Mutations in a minibinder designed against an XRE family regulator

The target is an XRE family transcriptional regulator from Xanthomonadales, or possibly one domain of it. The binding site is a largely helical surface in its C-terminal portion, with hydrophobic side chains bordered by charged ones.

Target sequence: MESCLSELSTFGVRLKAARTGAKLNQEELAKRVGSSKGYISELETNPDIRPSAELVMKLAEELQTTVETLMRGEITEAPADAVFFRNYQSLDEPTKSKLQGILRLLKDD

Starting binder, 65 residues: SEKEYYKKEFIKALEAFLEYIENGGKNPIIGRDILALIKYYYEEYSKLAKLPEEVKEVMDILLNQ

Predicted structure:
């Protein structure tokens, strides 16, 4: 049951939980991330509103949480993902070149 | 559409990551969060579209290294 609620929770529900946990009202959070109280309210209450990736990163930073927590709600099942940390630090030129190549493929589709 | 949204955000997350490393970015916290966005949009877009094998190969390297 609890895992079903986690899967059914929306970004807005998780955002509200993180904001209240940080003891910030909507206006205070909005000022910190360069948004408006009204938009934060929409994000929290309207499941049809989808934030930009840039805003999600700012929210995670200001609320002292992670993008993964906000986007997926997986705090309770795993520790911070050290794999992301190590993988990020090991990127090399061949991998960067491959990344550029798949970007071209995706944009041409 | 939902498919177009996830495709656009997937591309944007990949571009943000590439730009960050090209500018010499090494902060593991920022990198982790960009990679988390890539993972999320990749997984959601993969539910809605068949991705070329080249994309899957790069994602295996990027997200599993």

Initially, binder helices 1 and 3 cover target Leu99, Ile102, Leu103 and Leu106, while helix 2 lies against target Ala53, Met57, Val67 and Met71. Each mutant is compared with the parent, the best design up to that point. All structures and outcomes here are computed predictions, untested by experiment.

(1) The binder receives Y6W/E43M/Y45N. The predicted outcome is a decline in binding. In the parent, binder Tyr6 packs against and hydrogen-bonds to target Arg50, Glu43 pairs with target Arg72, and Tyr45 only grazes the target. The mutant cannot be placed reliably. Removing polar partners for the arginines may contribute, but no mutation is isolated.

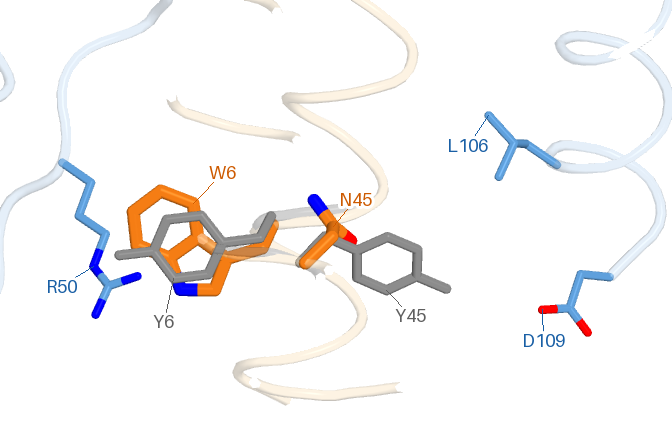
Y6W and Y45N, overlaid on the parent's pose near target Arg50, Leu106 and Asp109, with old side chains gray, new ones orange and target residues blue. Dashes in these pictures mark polar contacts in a single prediction; the text follows the consensus of the predictions, so the two can differ.

(2) Y5I/K7E/D33Y is evaluated. Predicted verdict: a loss. Binder Ile5 gives up the tyrosine's packing on target Arg50, and Glu7 puts a negative charge beside target Asp109, formerly the lysine's salt-bridge partner. The pose shifts, with binder Tyr33 leaving target Val67 for Pro51 and Met71. Charge repulsion is one plausible cause.

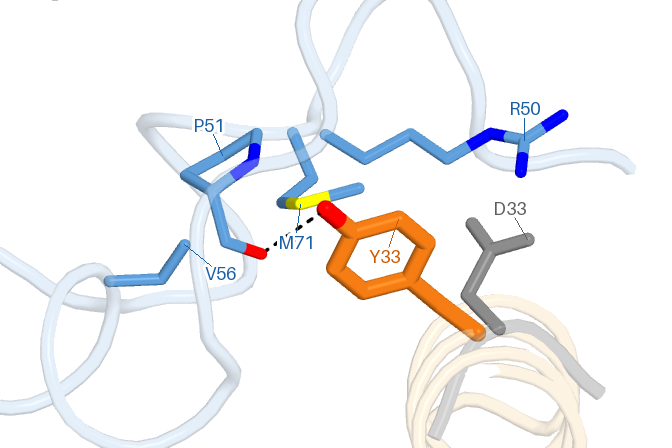
D33Y with target Arg50, Pro51, Val56 and Met71, the parent overlaid on the new pose.

(3) The D33L/E44K/Q65N mutant is predicted to bind worse and is dropped. Binder Asp33 originally rests on target Val67, while Glu44 and Gln65 are marginal contacts. No dependable pose emerges. A lysine near target Arg72 could be unfavorable, though the mutations' effects cannot be separated.

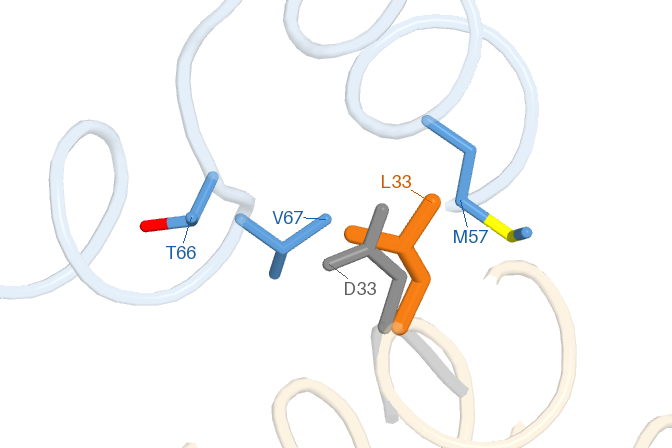
D33L, overlaid on the parent's pose near target Met57, Thr66 and Val67.

(4) Next to the parent, E43A is predicted to bind worse. The salt bridge from binder Glu43 to target Arg72 disappears, and alanine makes no lasting contact. This suggests the charge pair is useful, although some helix 1 contacts also lapse.

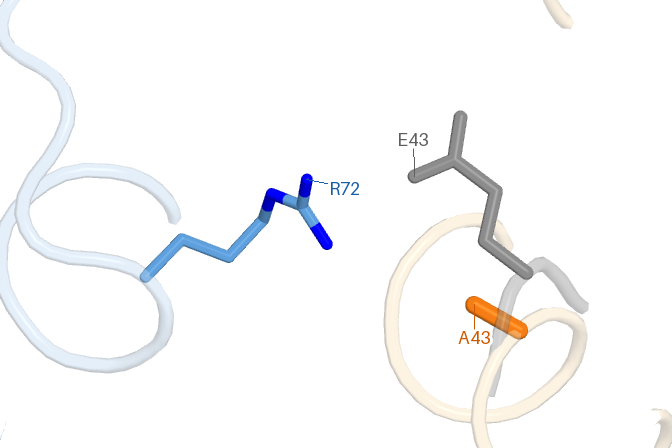
E43A with target Arg72.

(5) L37N is predicted to weaken binding. Binder Leu37 sits against target Ala53, Met57 and Val67, whereas the asparagine mutant has no reliable pose. A polar amide probably gives up water here without finding hydrogen-bond partners in return.

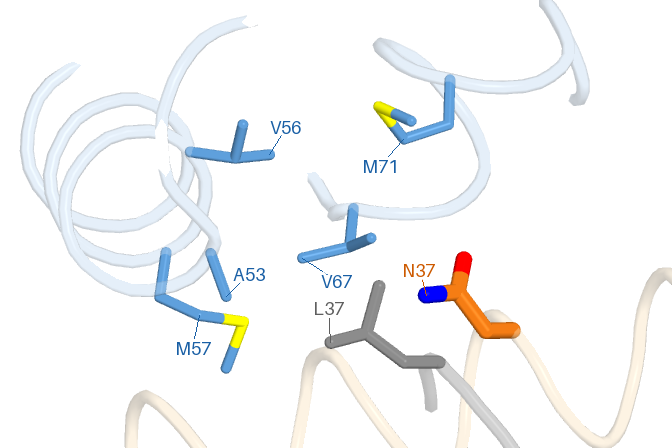
L37N with target Ala53, Val56, Met57, Val67 and Met71.

(6) The change is I34L. The modelled outcome is improved binding, and this mutant becomes the parent. Both side chains pack on target Met57, which binder Asp33 now also reaches, while some contacts elsewhere are lost. Leucine's shape or greater helix propensity may help, but the contacts offer no clear explanation.

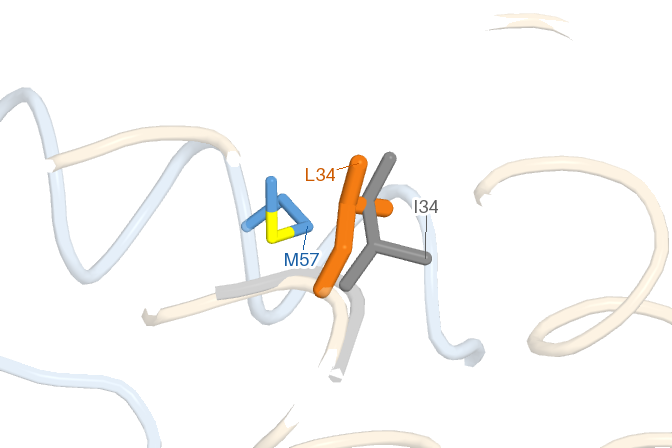
I34L with target Met57.

(7) For L18Y, the computed verdict is a loss. Binder Tyr18 keeps the leucine's packing on target Leu99 and Gln100 and extends to Lys96, but binder Glu22 loses its hydrogen bond to target Gln100. In this parent, the extra packing may not repay that loss.

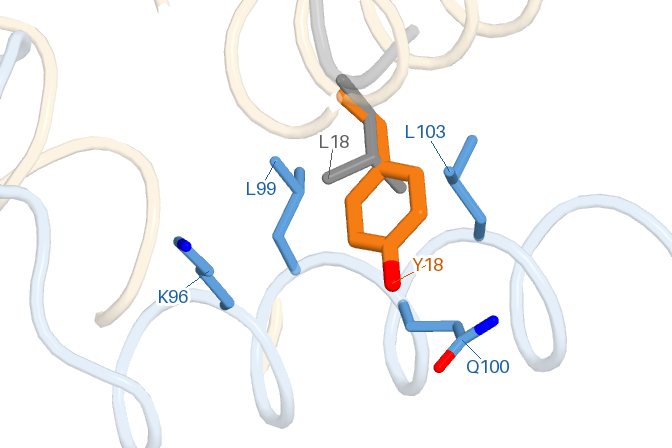
L18Y with target Lys96, Leu99, Gln100 and Leu103.

(8) The R32Y mutant is set aside, with weaker predicted binding. Binder Arg32 only brushes target Thr66 and Ala78, whereas tyrosine hydrogen-bonds to target Glu68 and packs on Ala78 and Phe84. These added contacts do not account for the decline.

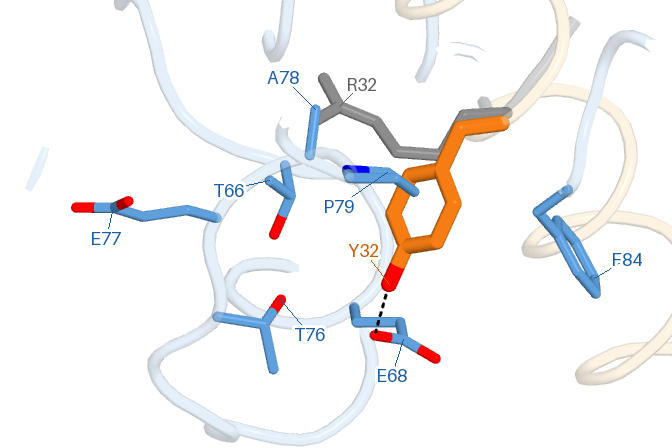
R32Y with target Thr66, Glu68, Ala78 and Phe84.

(9) Compared with the parent, N27S/L37D/Q65N is predicted to bind far worse. Binder Asn27 and Gln65 have no persistent contacts, but Leu37 fits against target Ala53, Val56, Met57 and Val67. The mutant's placement is uncertain. Burying a charge in this hydrophobic patch is the likeliest problem, consistent with L37N.

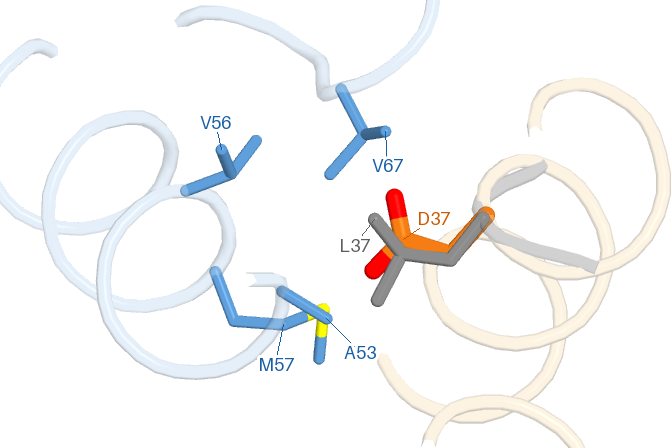
L37D, overlaid on the parent's pose near target Ala53, Val56, Met57 and Val67.

(10) Y40F is predicted to leave binding essentially unchanged. Binder Phe40 packs on target Met71 and Arg72 as the tyrosine does, suggesting that the ring suffices and the hydroxyl adds little. The parent keeps Tyr40.

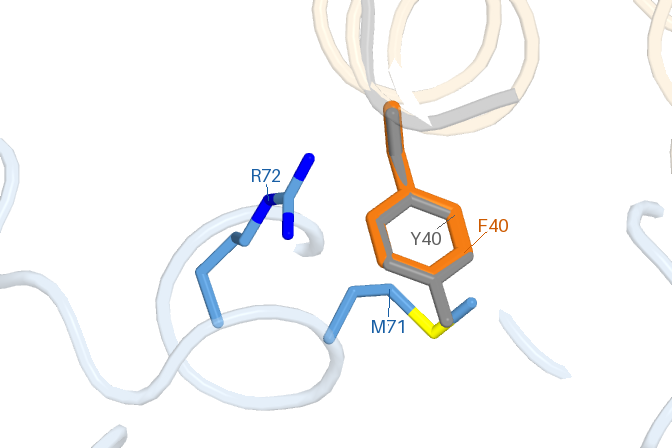
Y40F with target Met71 and Arg72.

(11) F17Y is introduced. The expected outcome is a decline in binding. Binder Phe17 contacts target Tyr88, Leu91 and Leu99, but tyrosine retains only Leu91. Its hydroxyl may suit these nonpolar surroundings poorly, even though nearby binder residues gain contacts.

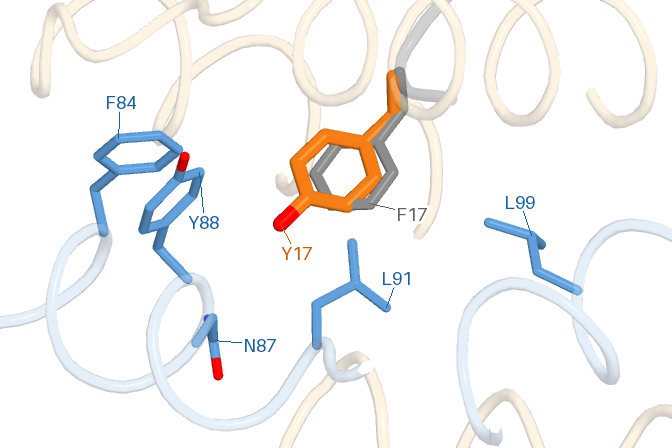
F17Y with target Tyr88, Leu91 and Leu99.

(12) A36V is assessed. Predicted verdict: a large loss. Binder Ala36 lies against target Val67, whereas valine contacts target Glu68 instead. A branched side chain may be too bulky where the helices meet, and it cannot hydrogen-bond to the glutamate.

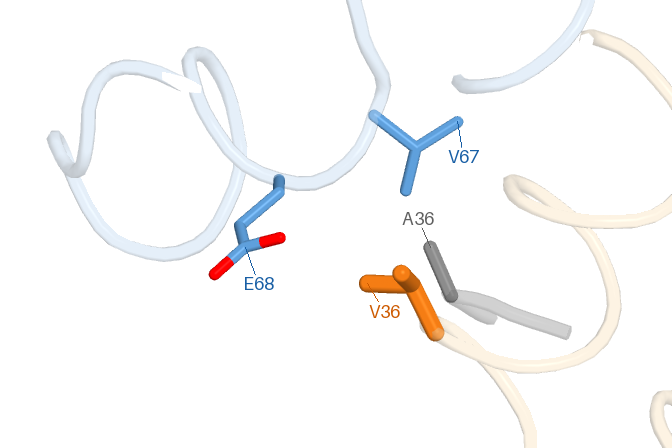
A36V with target Val67 and Glu68.

(13) The N27S/D33L/V55I mutant is predicted to bind far worse and is discarded. In the parent, binder Asn27 has no stable contact, Val55 packs on target Ile102, and Asp33 touches target Met57 and hydrogen-bonds to the backbone of target Val67. No trustworthy pose results. Leucine's side chain cannot form that bond, a possible cause, although D33L is never tried alone.

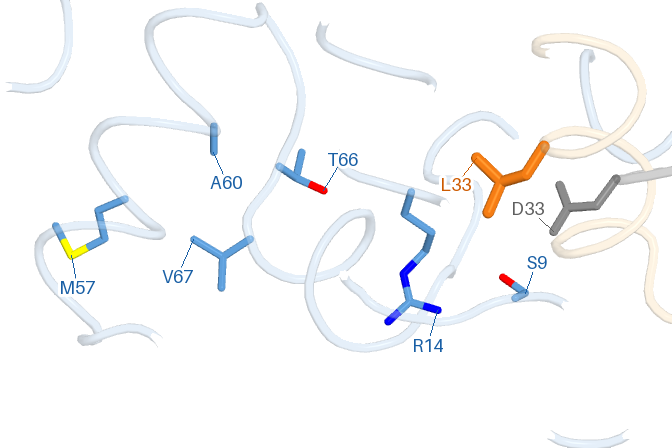
D33L with target Met57, Ala60, Thr66 and Val67.

(14) Relative to the parent, I29K/D33N/A36S is predicted to bind better, and it is carried forward. Binder Asn33 preserves the aspartate's packing and backbone hydrogen bond without its charge. Binder Ser36 stays against target Val67 and adds a hydrogen bond to target Glu68, while position 29 remains out of steady contact. Binder Arg32 also gains salt bridges to target Glu68 and Asp81. Small polar groups seem to suit this acidic edge, but credit belongs to the combination.

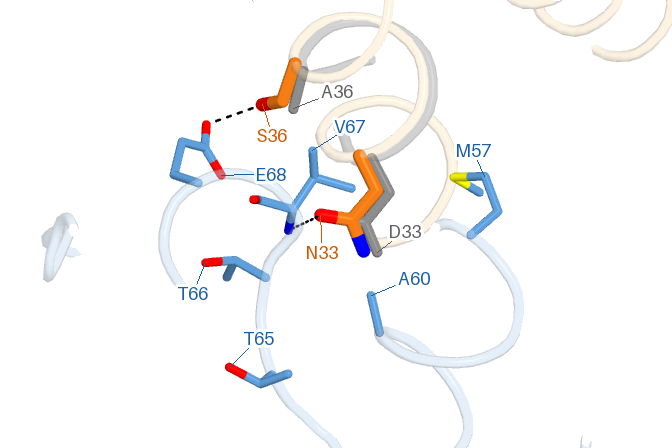
D33N and A36S with target Met57, Thr66, Val67 and Glu68.

(15) E9Q/L18Y/R32Y is predicted to strengthen binding and becomes the parent. Binder Gln9 keeps the glutamate's hydrogen bond to the backbone of target Ala53. Binder Tyr18 retains packing on target Leu99 and Gln100 and now hydrogen-bonds to Gln100, replacing binder Glu22 in that role. Binder Tyr32 trades the arginine's salt bridges for a hydrogen bond to target Glu68 and packing on Glu68 and Ala80. Binder Glu2 also gains a salt bridge to target Arg50. Each tyrosine was unfavorable alone in an earlier parent, so the gain may depend on Gln9, their pairing or the altered background.

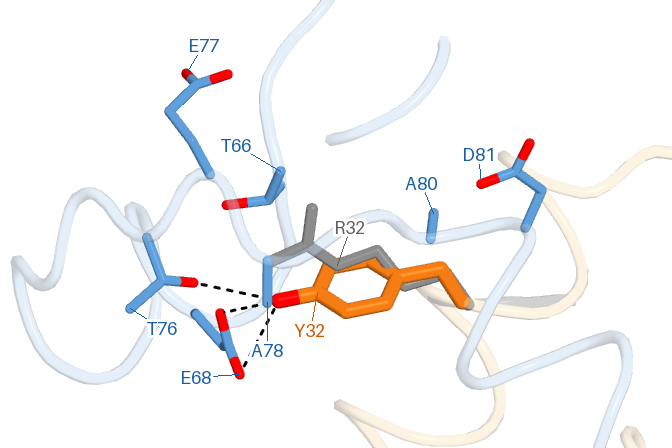
R32Y with target Glu68, Thr76, Ala80 and Asp81.

(16) The binder is given Y5L/K29H/L62M. The computed outcome is a large decline in binding. Binder Leu5 still touches target Arg50 but loses the tyrosine's packing and backbone hydrogen bond at target Pro51, and binder Glu2's salt bridge lapses. Binder Met62 moves from target Leu91 to Leu99 and Asn87, while His29, like the lysine, makes no steady contact. Loosening around target Arg50 may contribute.

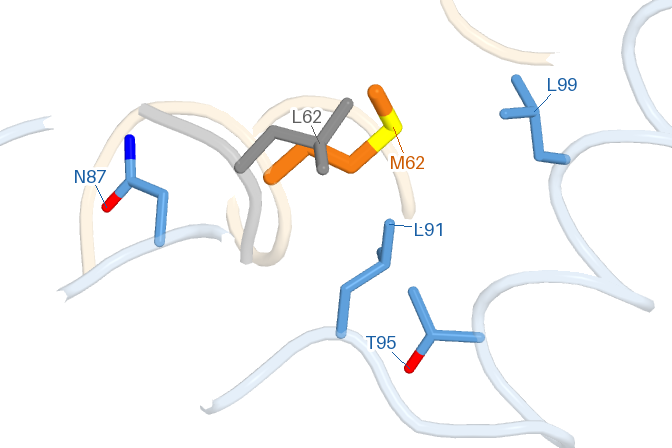
L62M with target Asn87, Leu91, Thr95 and Leu99.

(17) For E2I/K7T/E44D, the modelled verdict is a large loss. Binder Ile2 packs on target Arg50 without the glutamate's salt bridge. Binder Thr7 loses the lysine's links to target Asp109 and the Leu106 backbone, and the shorter Asp44 no longer pairs with target Arg72. Together, these lost charge pairs probably explain the decline.

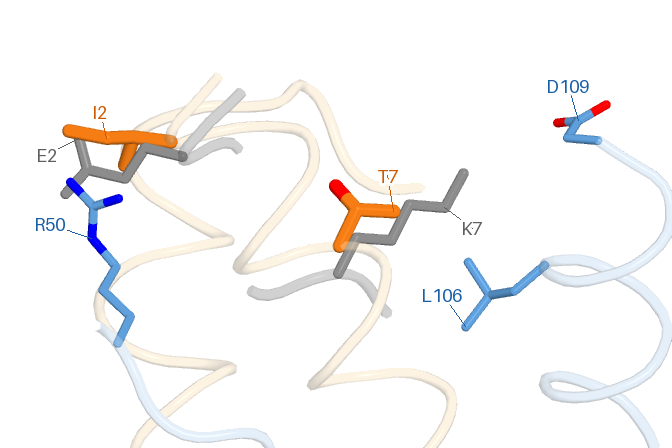
E2I and K7T with target Arg50, Leu106 and Asp109.

(18) The V58Y mutant is rejected, with weaker predicted binding. Binder Tyr58 contacts the same target residues as valine: Lys98, Leu99 and Ile102. Nearby, binder Leu14 loses target Leu99, and binder Tyr18 moves its hydrogen bond from target Gln100 to the Leu99 backbone. The larger ring may crowd its neighbors.

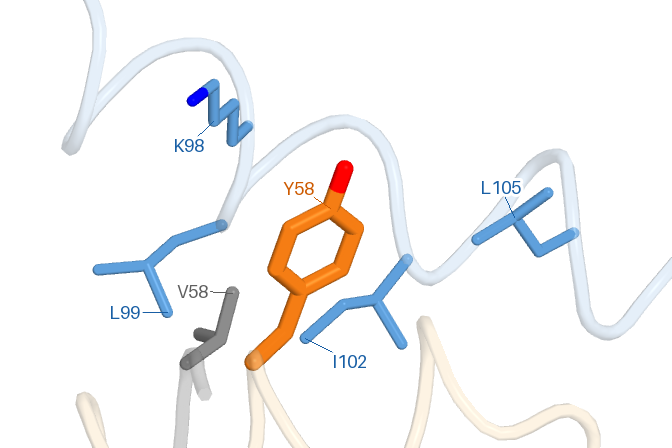
V58Y with target Lys98, Leu99, Ile102 and Leu105.

The best design is mutant 15, which carries E9Q/L18Y/I29K/R32Y/D33N/I34L/A36S. It is predicted to bind far better than the starting binder, and its interface is modelled with confidence.

Final sequence: SEKEYYKKQFIKALEAFYEYIENGGKNPKIGYNLLSLIKYYYEEYSKLAKLPEEVKEVMDILLNQ

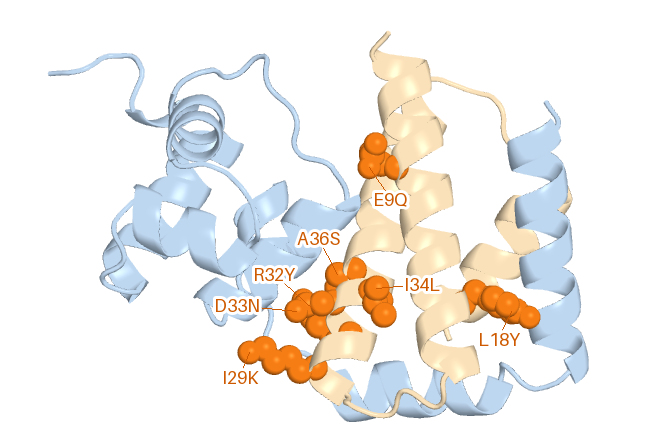
The final complex, with the target pale blue, the binder pale orange and side chains that differ from the start as orange spheres.

The predictions favor a binder that covers both hydrophobic patches of this target. Binder Leu34 and Leu37 meet the patch around target Met57 and Val67, with an aromatic ring at binder position 40 against target Met71 and Arg72. Binder Phe10, Ile11, Leu14, Val55 and Val58 cover the patch from target Leu99 to Leu106. Between them, the favored design has small polar residues at binder positions 33 and 36, near target Val67 and Glu68. Its tyrosines at 18 and 32 are favored only in combination with other changes.

At the rim, the models prefer long, complementary charges: binder Glu2 for target Arg50, Glu43 and Glu44 for target Arg72, and Lys7 for target Asp109. Of these, only Glu43 is tested alone. Best avoided on the binder are polar residues at 37, valine at 36, tyrosine at 17 or 58 and, on the weaker evidence of combined mutations, leucine or tyrosine at 33 and aliphatic replacements for Tyr5.